Client: The target is a zinc finger CHC2-type domain-containing protein from Planctomycetales.

Target sequence: MMFSMHNRTSQYIDFEQLRREASMEQVLALVGYKPSTTCGAQWRGPCPIHNATSPGSRSLSINLERNVFQCFSCGAKGNQLDLAAALFGLTVYEAARELCRQLGIDPPTK

Starting minibinder: NEAAERALQASLMFSLVAAIDALEAAEEEEVPEEEIEFEIDEAEEVLRFLKKQKKKIKKVKNKKMKRLFKRLVKKIERKAKKLIKKLKQ

In silico complex, binder last:
């Protein structure tokens, strides 16, 4: 009886609303990401997706105003939830839940 | 199908806008001498990335969107080449 209630709320996270509540900057701060260069909202640095060990390149382009990233080397791209999923080694859904927990956000639901 | 065509167009737009953002930021910076080689490498990486996008653009069925993507690629190529030339002076 207790188990049926929590499944409904967790199954329907509103990703569009979560993207408005958890910014790319917050995701990057959470994992301690250190860009190689910055120019306003445009950050560049190592790509954690294809340079998991000792990255020396500046292939990852991050735009904090658009909340997007694009690696010009490996082609990985997406919003801050996609990046969190890659950084945590989780699915996007699992990463969204973990992000809410770490940032103290009530998961928005549909 | 239509869903695949919309996904291709969205993916291309996303990637080309990201390239424009990166190059415009680089154009606005005063680049310290020790960063010049890295900035050149970044711009050349964007040029290599554009070669991959050109292949995807060939698959675009919508004529107006294909022309738009081709124009964006040419704009990005000119920006990257101009930046590289400036930095090598």
């Amino acid at each position: 009886m207790m188990f049926s209630m929590h499944n409904r709320t967790s199954q329907y996270i509103d990703f569009e609303q979560l993207r408005r509540e958890a910014s790319m900057e917050q995701v990057l701060a959470l994992v301690g990401y250190k860009p190689s260069t910055t120019c306003g909202a445009q950050w560049r640095g190592p790509c954690p997706i294809h340079n998991a060990t000792s990255p020396g390149s500046r292939s990852l382009s991050i735009n904090l105003e658009r909340n997007v990233f694009q690696c010009f080397s490996c082609g990985a791209k997406g919003n801050q939830l996609d990046l969190a999923a890659a950084l945590f080694g989780l699915t996007v859904y699992e990463a969204a839940r973990e992000l809410c927990r770490q940032l103290g956000i009530d998961p928005p639901t549909k | 199908n239509e869903a695949a065509e919309r996904a291709l167009q969205a993916s291309l737009m996303f990637s080309l806008v990201a390239a424009i953002d990166a190059l415009e930021a680089a154009e606005e910076e005063e680049v310290p001498e020790e960063e010049i080689e890295f900035e050149i490498d970044e711009a050349e990486e964007v040029l290599r990335f554009l070669k991959k996008q050109k292949k995807k653009i060939k698959k675009v069925k919508n004529k107006k969107m294909k022309r738009l993507f081709k124009r964006l690629v040419k704009k990005i190529e000119r920006k990257a080449k101009k930046l590289i030339k400036k930095l090598k002076q």

All structures and binding effects here are model predictions, so experiments might show something different.

Binder Ser15 hydrogen-bonds to target Gln70 and Lys77. Does p.Ser15Lys weaken or strengthen the association?

Consultant: It weakens the predicted association greatly, leaving no reliable pose. A long, positive side chain probably fits poorly beside target Lys77.

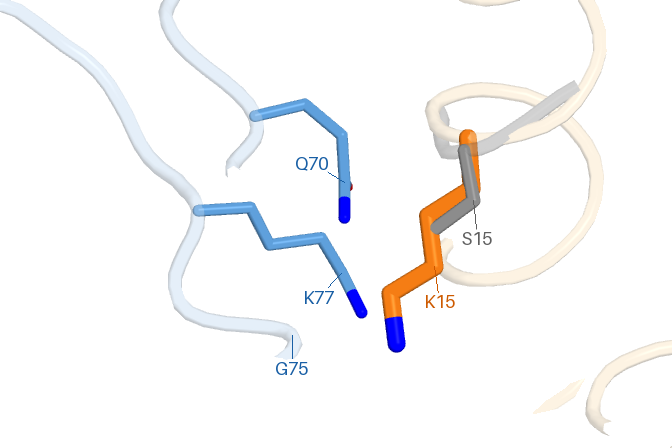
The p.Ser15Lys mutant overlaid on the parent's pose near Gln70, Gly75 and Lys77, with the old side chain gray, the new orange and target residues blue. Dashes in these pictures mark polar contacts in a single prediction; the discussion ignores those that don't recur across predictions.

Client: Binder Glu45 hydrogen-bonds to target Ser59 and lies against Phe72 and Ser73. How does p.Glu45Tyr affect recognition?

Consultant: Predicted recognition suffers badly, and the binder cannot be confidently placed. The ring may be too bulky here.

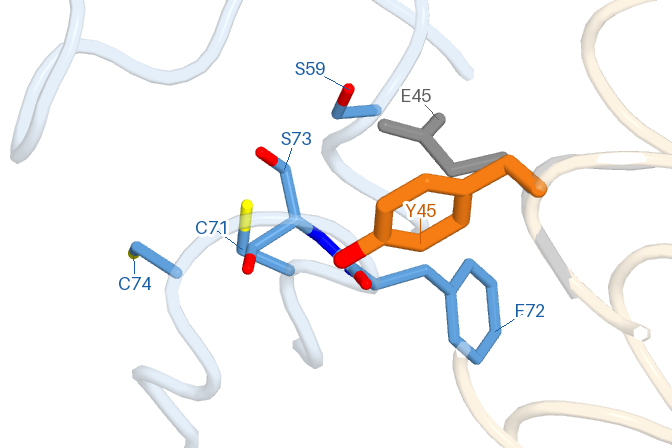
The p.Glu45Tyr mutant overlaid on the parent's pose near target Ser59, Phe72 and Ser73.

Client: Binder Phe49 rests on target Gln70 and Phe72. Should p.Phe49Trp go into affinity maturation?

Consultant: No, it seems to undermine modelled binding severely. Tryptophan keeps only Phe72, and binder Glu45 loses its packing on Ser59 and Phe72, suggesting that the larger ring disturbs its neighbours.

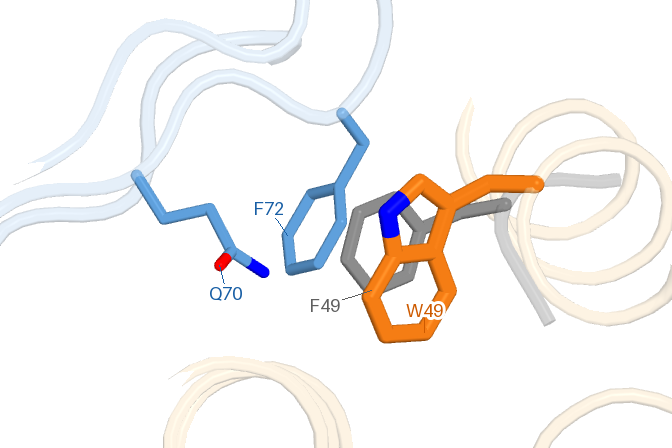
Position 49 in p.Phe49Trp, with target Gln70 and Phe72.

Client: Binder Glu42 lies against target Arg44 and Arg58, forming a salt bridge with Arg44. Does p.Glu42Pro undermine what the parent does well?

Consultant: Yes, the predicted loss is large. Proline touches Arg58 but cannot make the salt bridge, and it may also distort the second helix.

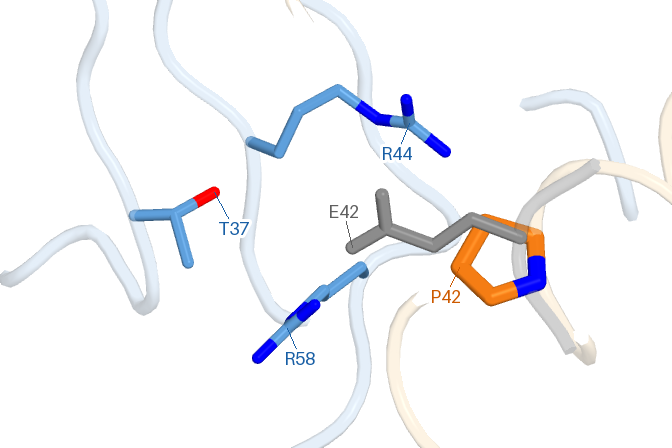
Position 42 in p.Glu42Pro, with target Thr37, Arg44 and Arg58.

Client: Binder Asp21 hydrogen-bonds to target Asn63 and pairs with Arg66. Is the association stronger or weaker with p.Asp21Leu?

Consultant: Far weaker in the prediction, with no dependable pose. Leucine offers neither charge nor hydrogen bonding, which this polar patch probably needs.

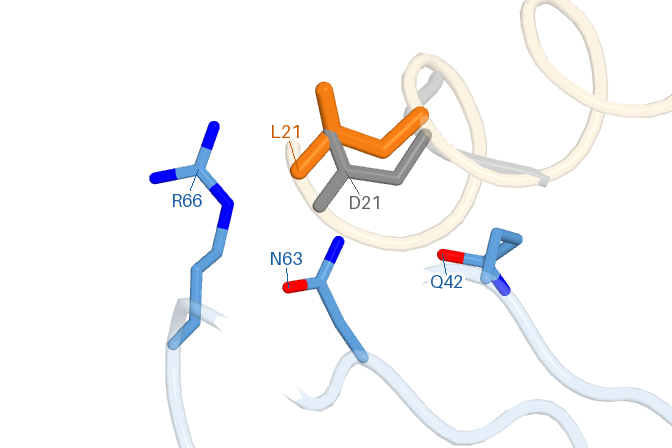
The p.Asp21Leu mutant overlaid on the parent's pose near target Gln42, Asn63 and Arg66.

Client: Binder Val17 leans on target Arg66. Can you help me understand the effect of p.Val17Met?

Consultant: Predicted recognition suffers. Methionine only grazes Arg66, perhaps because its flexible chain settles less readily than compact valine.

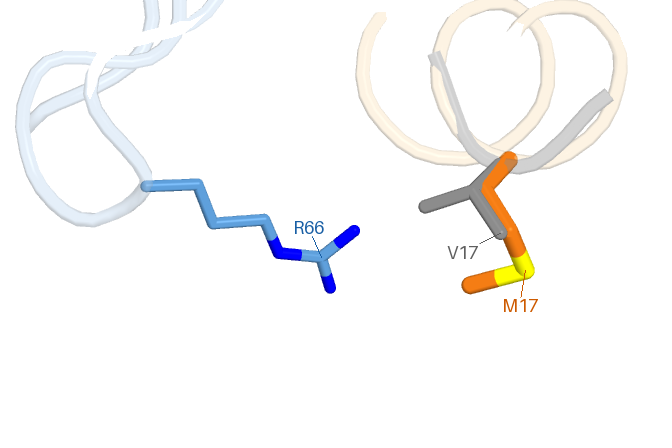
Position 17 in p.Val17Met, with target Arg66.

Client: Binder Ala25 sits against target Cys39 and Gln42. Is p.Ala25Val worth taking forward?

Consultant: No, predicted binding falls sharply and no convincing pose emerges. There is probably little room beyond alanine's methyl group.

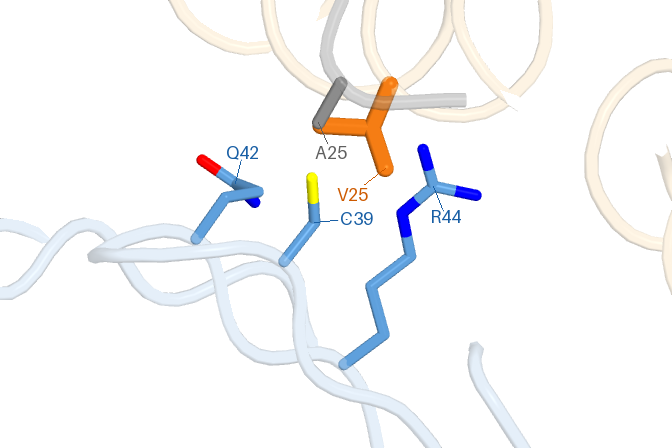
Position 25 in p.Ala25Val, with target Cys39, Gln42 and Arg44.

Client: Binder Ala18 touches target Gln70. Does p.Ala18Ser compromise the parent?

Consultant: Yes, modelled binding declines. Serine still touches Gln70, but binder Val17 loses Arg66. The hydroxyl may be costly to bury without a hydrogen-bond partner.

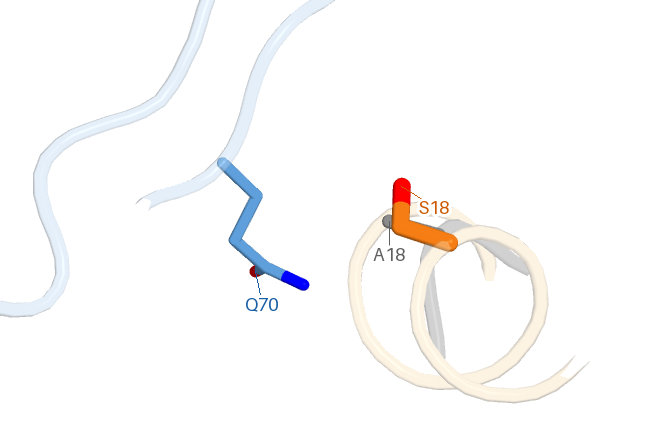
Position 18 in p.Ala18Ser, with target Gln70.

Client: Binder Phe38 lies against target Arg58. Does p.Phe38Trp loosen or tighten the association?

Consultant: It is predicted to loosen it. Tryptophan contacts Gly56 instead, and binder Lys52 loses its hydrogen bond to the target Ser73 backbone. The extra bulk may shift the second helix.

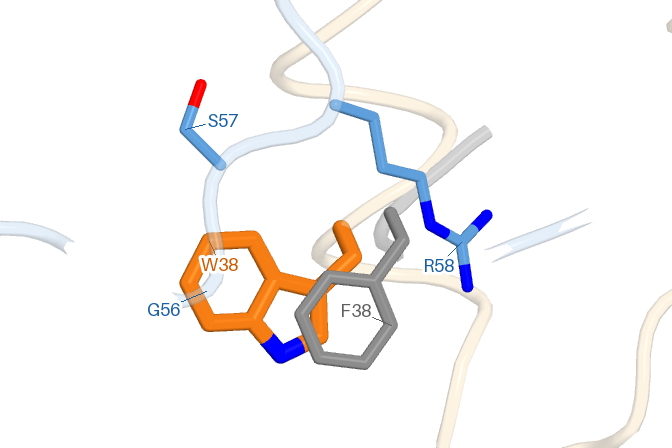
Position 38 in p.Phe38Trp, with target Gly56, Ser57 and Arg58.

Client: What does replacing that same phenylalanine with an acid, p.Phe38Asp, do to recognition?

Consultant: Predicted recognition improves, so this mutant becomes the parent. Aspartate only brushes target Gly56 and Arg58. Binder Glu29 gains a hydrogen bond to Thr37, while its Cys39 contact and Val17's Arg66 contact lapse. A small negative group plausibly suits the nearby arginine better than either ring.

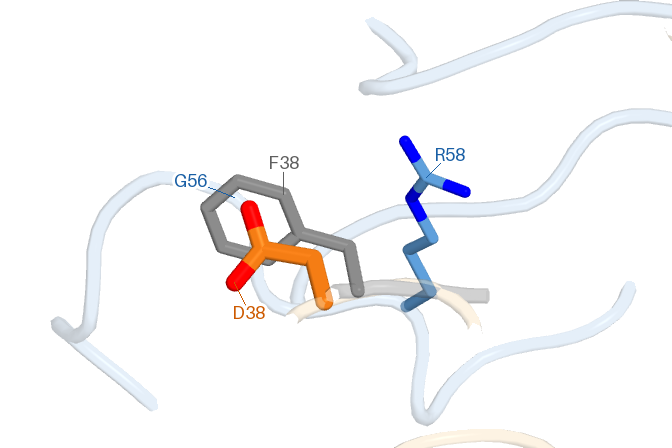
Position 38 in p.Phe38Asp, with target Gly56 and Arg58.

Client: Binder Ser15 still bonds to target Gln70 and Lys77. Should p.Ser15Asn enter the maturation round?

Consultant: No, expected binding drops steeply. Asparagine keeps the Lys77 bond but loses Gln70. Taken with the lysine mutant, this suggests that the site needs serine's small size.

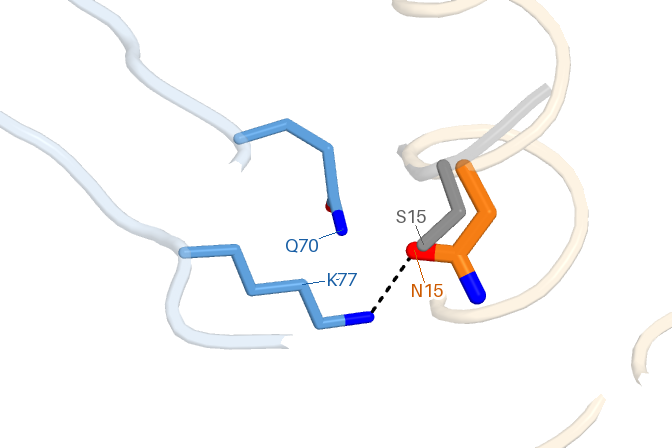
Position 15 in p.Ser15Asn, with target Gln70 and Lys77.

Client: Binder Leu68, in the third helix, has no lasting target contact. Does p.Leu68Lys undermine the parent's strengths?

Consultant: No, it is predicted to build on them, and it is kept alongside p.Phe38Asp. Lysine also stays clear of the target, and binder Ser11 loses a backbone hydrogen bond to target Lys77. The contacts do not explain the gain.

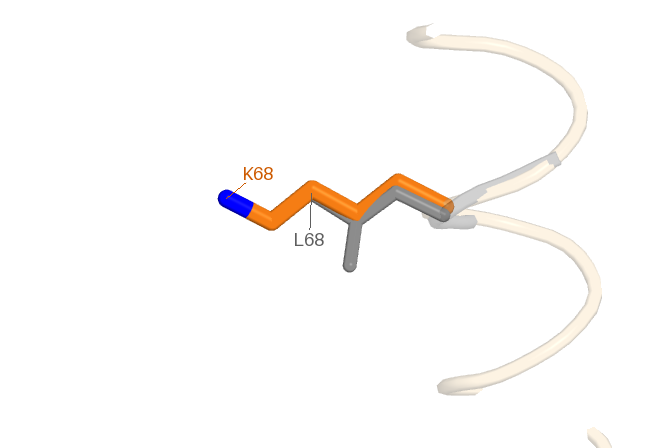
Position 68 in p.Leu68Lys, with no target residue near enough to draw.

Client: Back to binder Asp21, the partner of target Asn63 and Arg66. Does p.Asp21Trp weaken or strengthen the association?

Consultant: It weakens it in the model. Tryptophan lies against target Arg66 and Val68 but gives up the hydrogen bond and salt bridge. As with leucine, a hydrophobic surface seems a poor substitute for them.

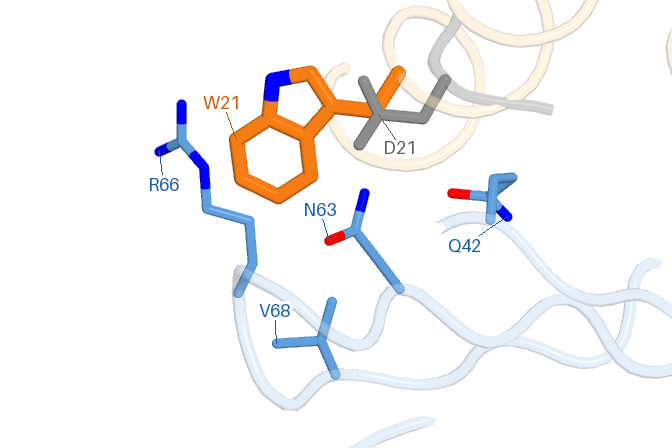
Position 21 in p.Asp21Trp, with target Asn63, Arg66 and Val68.

Client: In the current parent, binder loop residue Glu29 touches target Cys39 and pairs with Arg44. How is recognition affected by p.Glu29Tyr?

Consultant: Predicted recognition worsens. Tyrosine rests on Thr37 instead, apparently without anything to make up for the lost contacts.

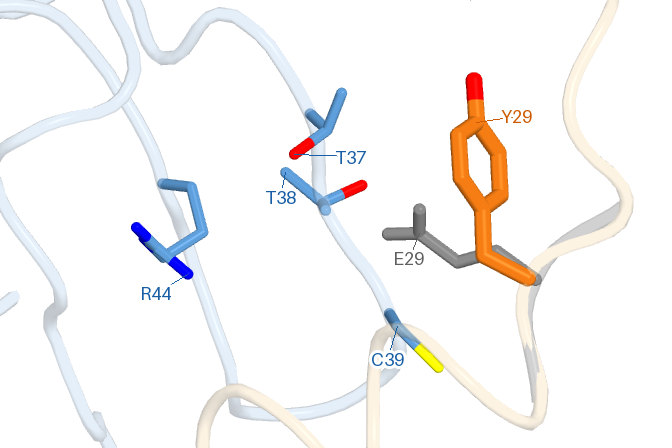
Position 29 in p.Glu29Tyr, with target Thr37, Cys39 and Arg44.

Client: Binder Phe49 still sits on target Gln70 and Phe72. Would you take p.Phe49Tyr forward?

Consultant: No, it seems to reduce modelled binding. Tyrosine keeps both contacts and adds a hydrogen bond to Gln70, but binder Lys52 loses its bond to the target Ser73 backbone. As with tryptophan, enlarging the ring may unsettle the surrounding fit.

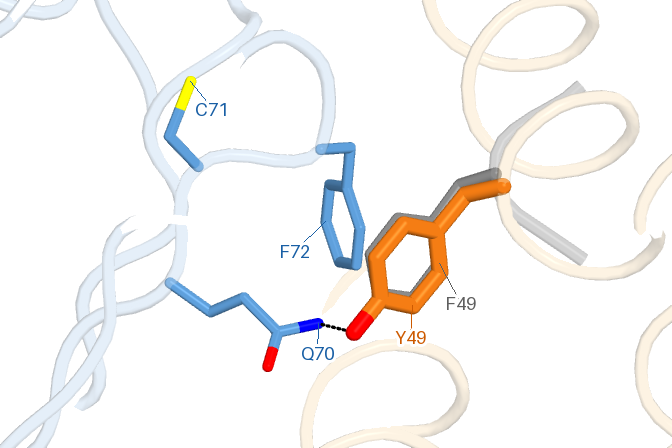
Position 49 in p.Phe49Tyr, with target Gln70, Cys71 and Phe72.

Client: Does p.Glu29Arg, reversing the binder charge beside target Cys39 and Arg44, undermine what the parent does well?

Consultant: No, predicted binding improves, and the change is kept. Arginine rests on Thr37, near the like charge of target Arg58. Tyrosine reached Thr37 too, so that contact alone is an unlikely explanation. Binder Asp38 now forms a salt bridge with Arg58, and binder Glu45 with Arg44. This rearranged charge network may account for the gain.

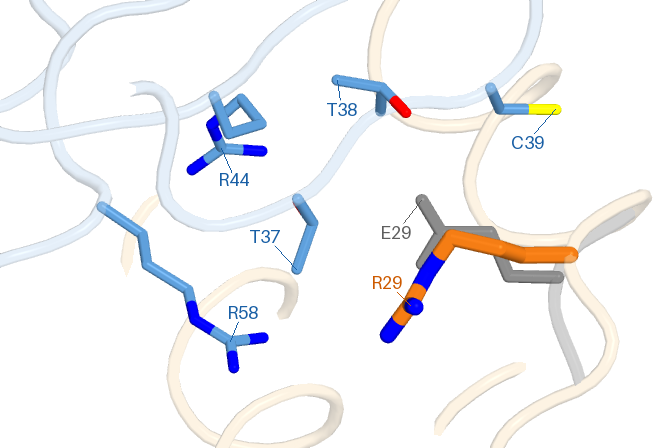
Position 29 in p.Glu29Arg, with target Thr37, Cys39, Arg44 and Arg58.

Client: Which design comes out best overall?

Consultant: The one combining p.Phe38Asp, p.Leu68Lys and p.Glu29Arg. It is predicted to bind far better than the start, with a confidently modelled interface.

Final sequence: NEAAERALQASLMFSLVAAIDALEAAEEREVPEEEIEDEIDEAEEVLRFLKKQKKKIKKVKNKKMKRKFKRLVKKIERKAKKLIKKLKQ

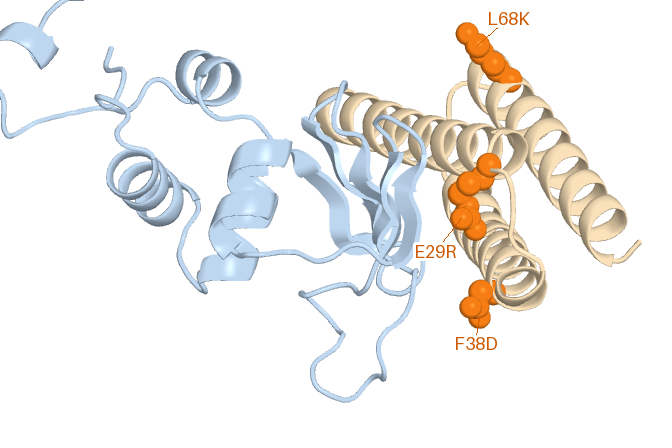
The final complex, with the target pale blue, the binder pale orange and the changed side chains as orange spheres.

Client: What does this target want from a binder?

Consultant: The predictions favor a close fit around target Gln70 and Phe72, with acids facing the target's arginines.

On the binder's first helix, that means small residues at Ser15, Ala18 and Ala25, valine over methionine at 17, and Asp21 to meet target Asn63 and Arg66. On the second, it means Phe49 against target Gln70 and Phe72, and Asp38, Glu42 and Glu45 facing Arg44 and Arg58. Arginine is preferred at binder loop position 29, as is lysine at 68, for reasons less clear.

Binder Phe14 covers target Val68, Lys77 and Gly78, and binder Ala19, Ala22 and Val46 surround Phe72, though none of these four is varied here.

The predictions argue against extra bulk at the close-fitting positions, proline at 42, and hydrophobic or aromatic replacements for the interface acids. An added hydrogen bond, as with binder Tyr49, need not improve predicted binding.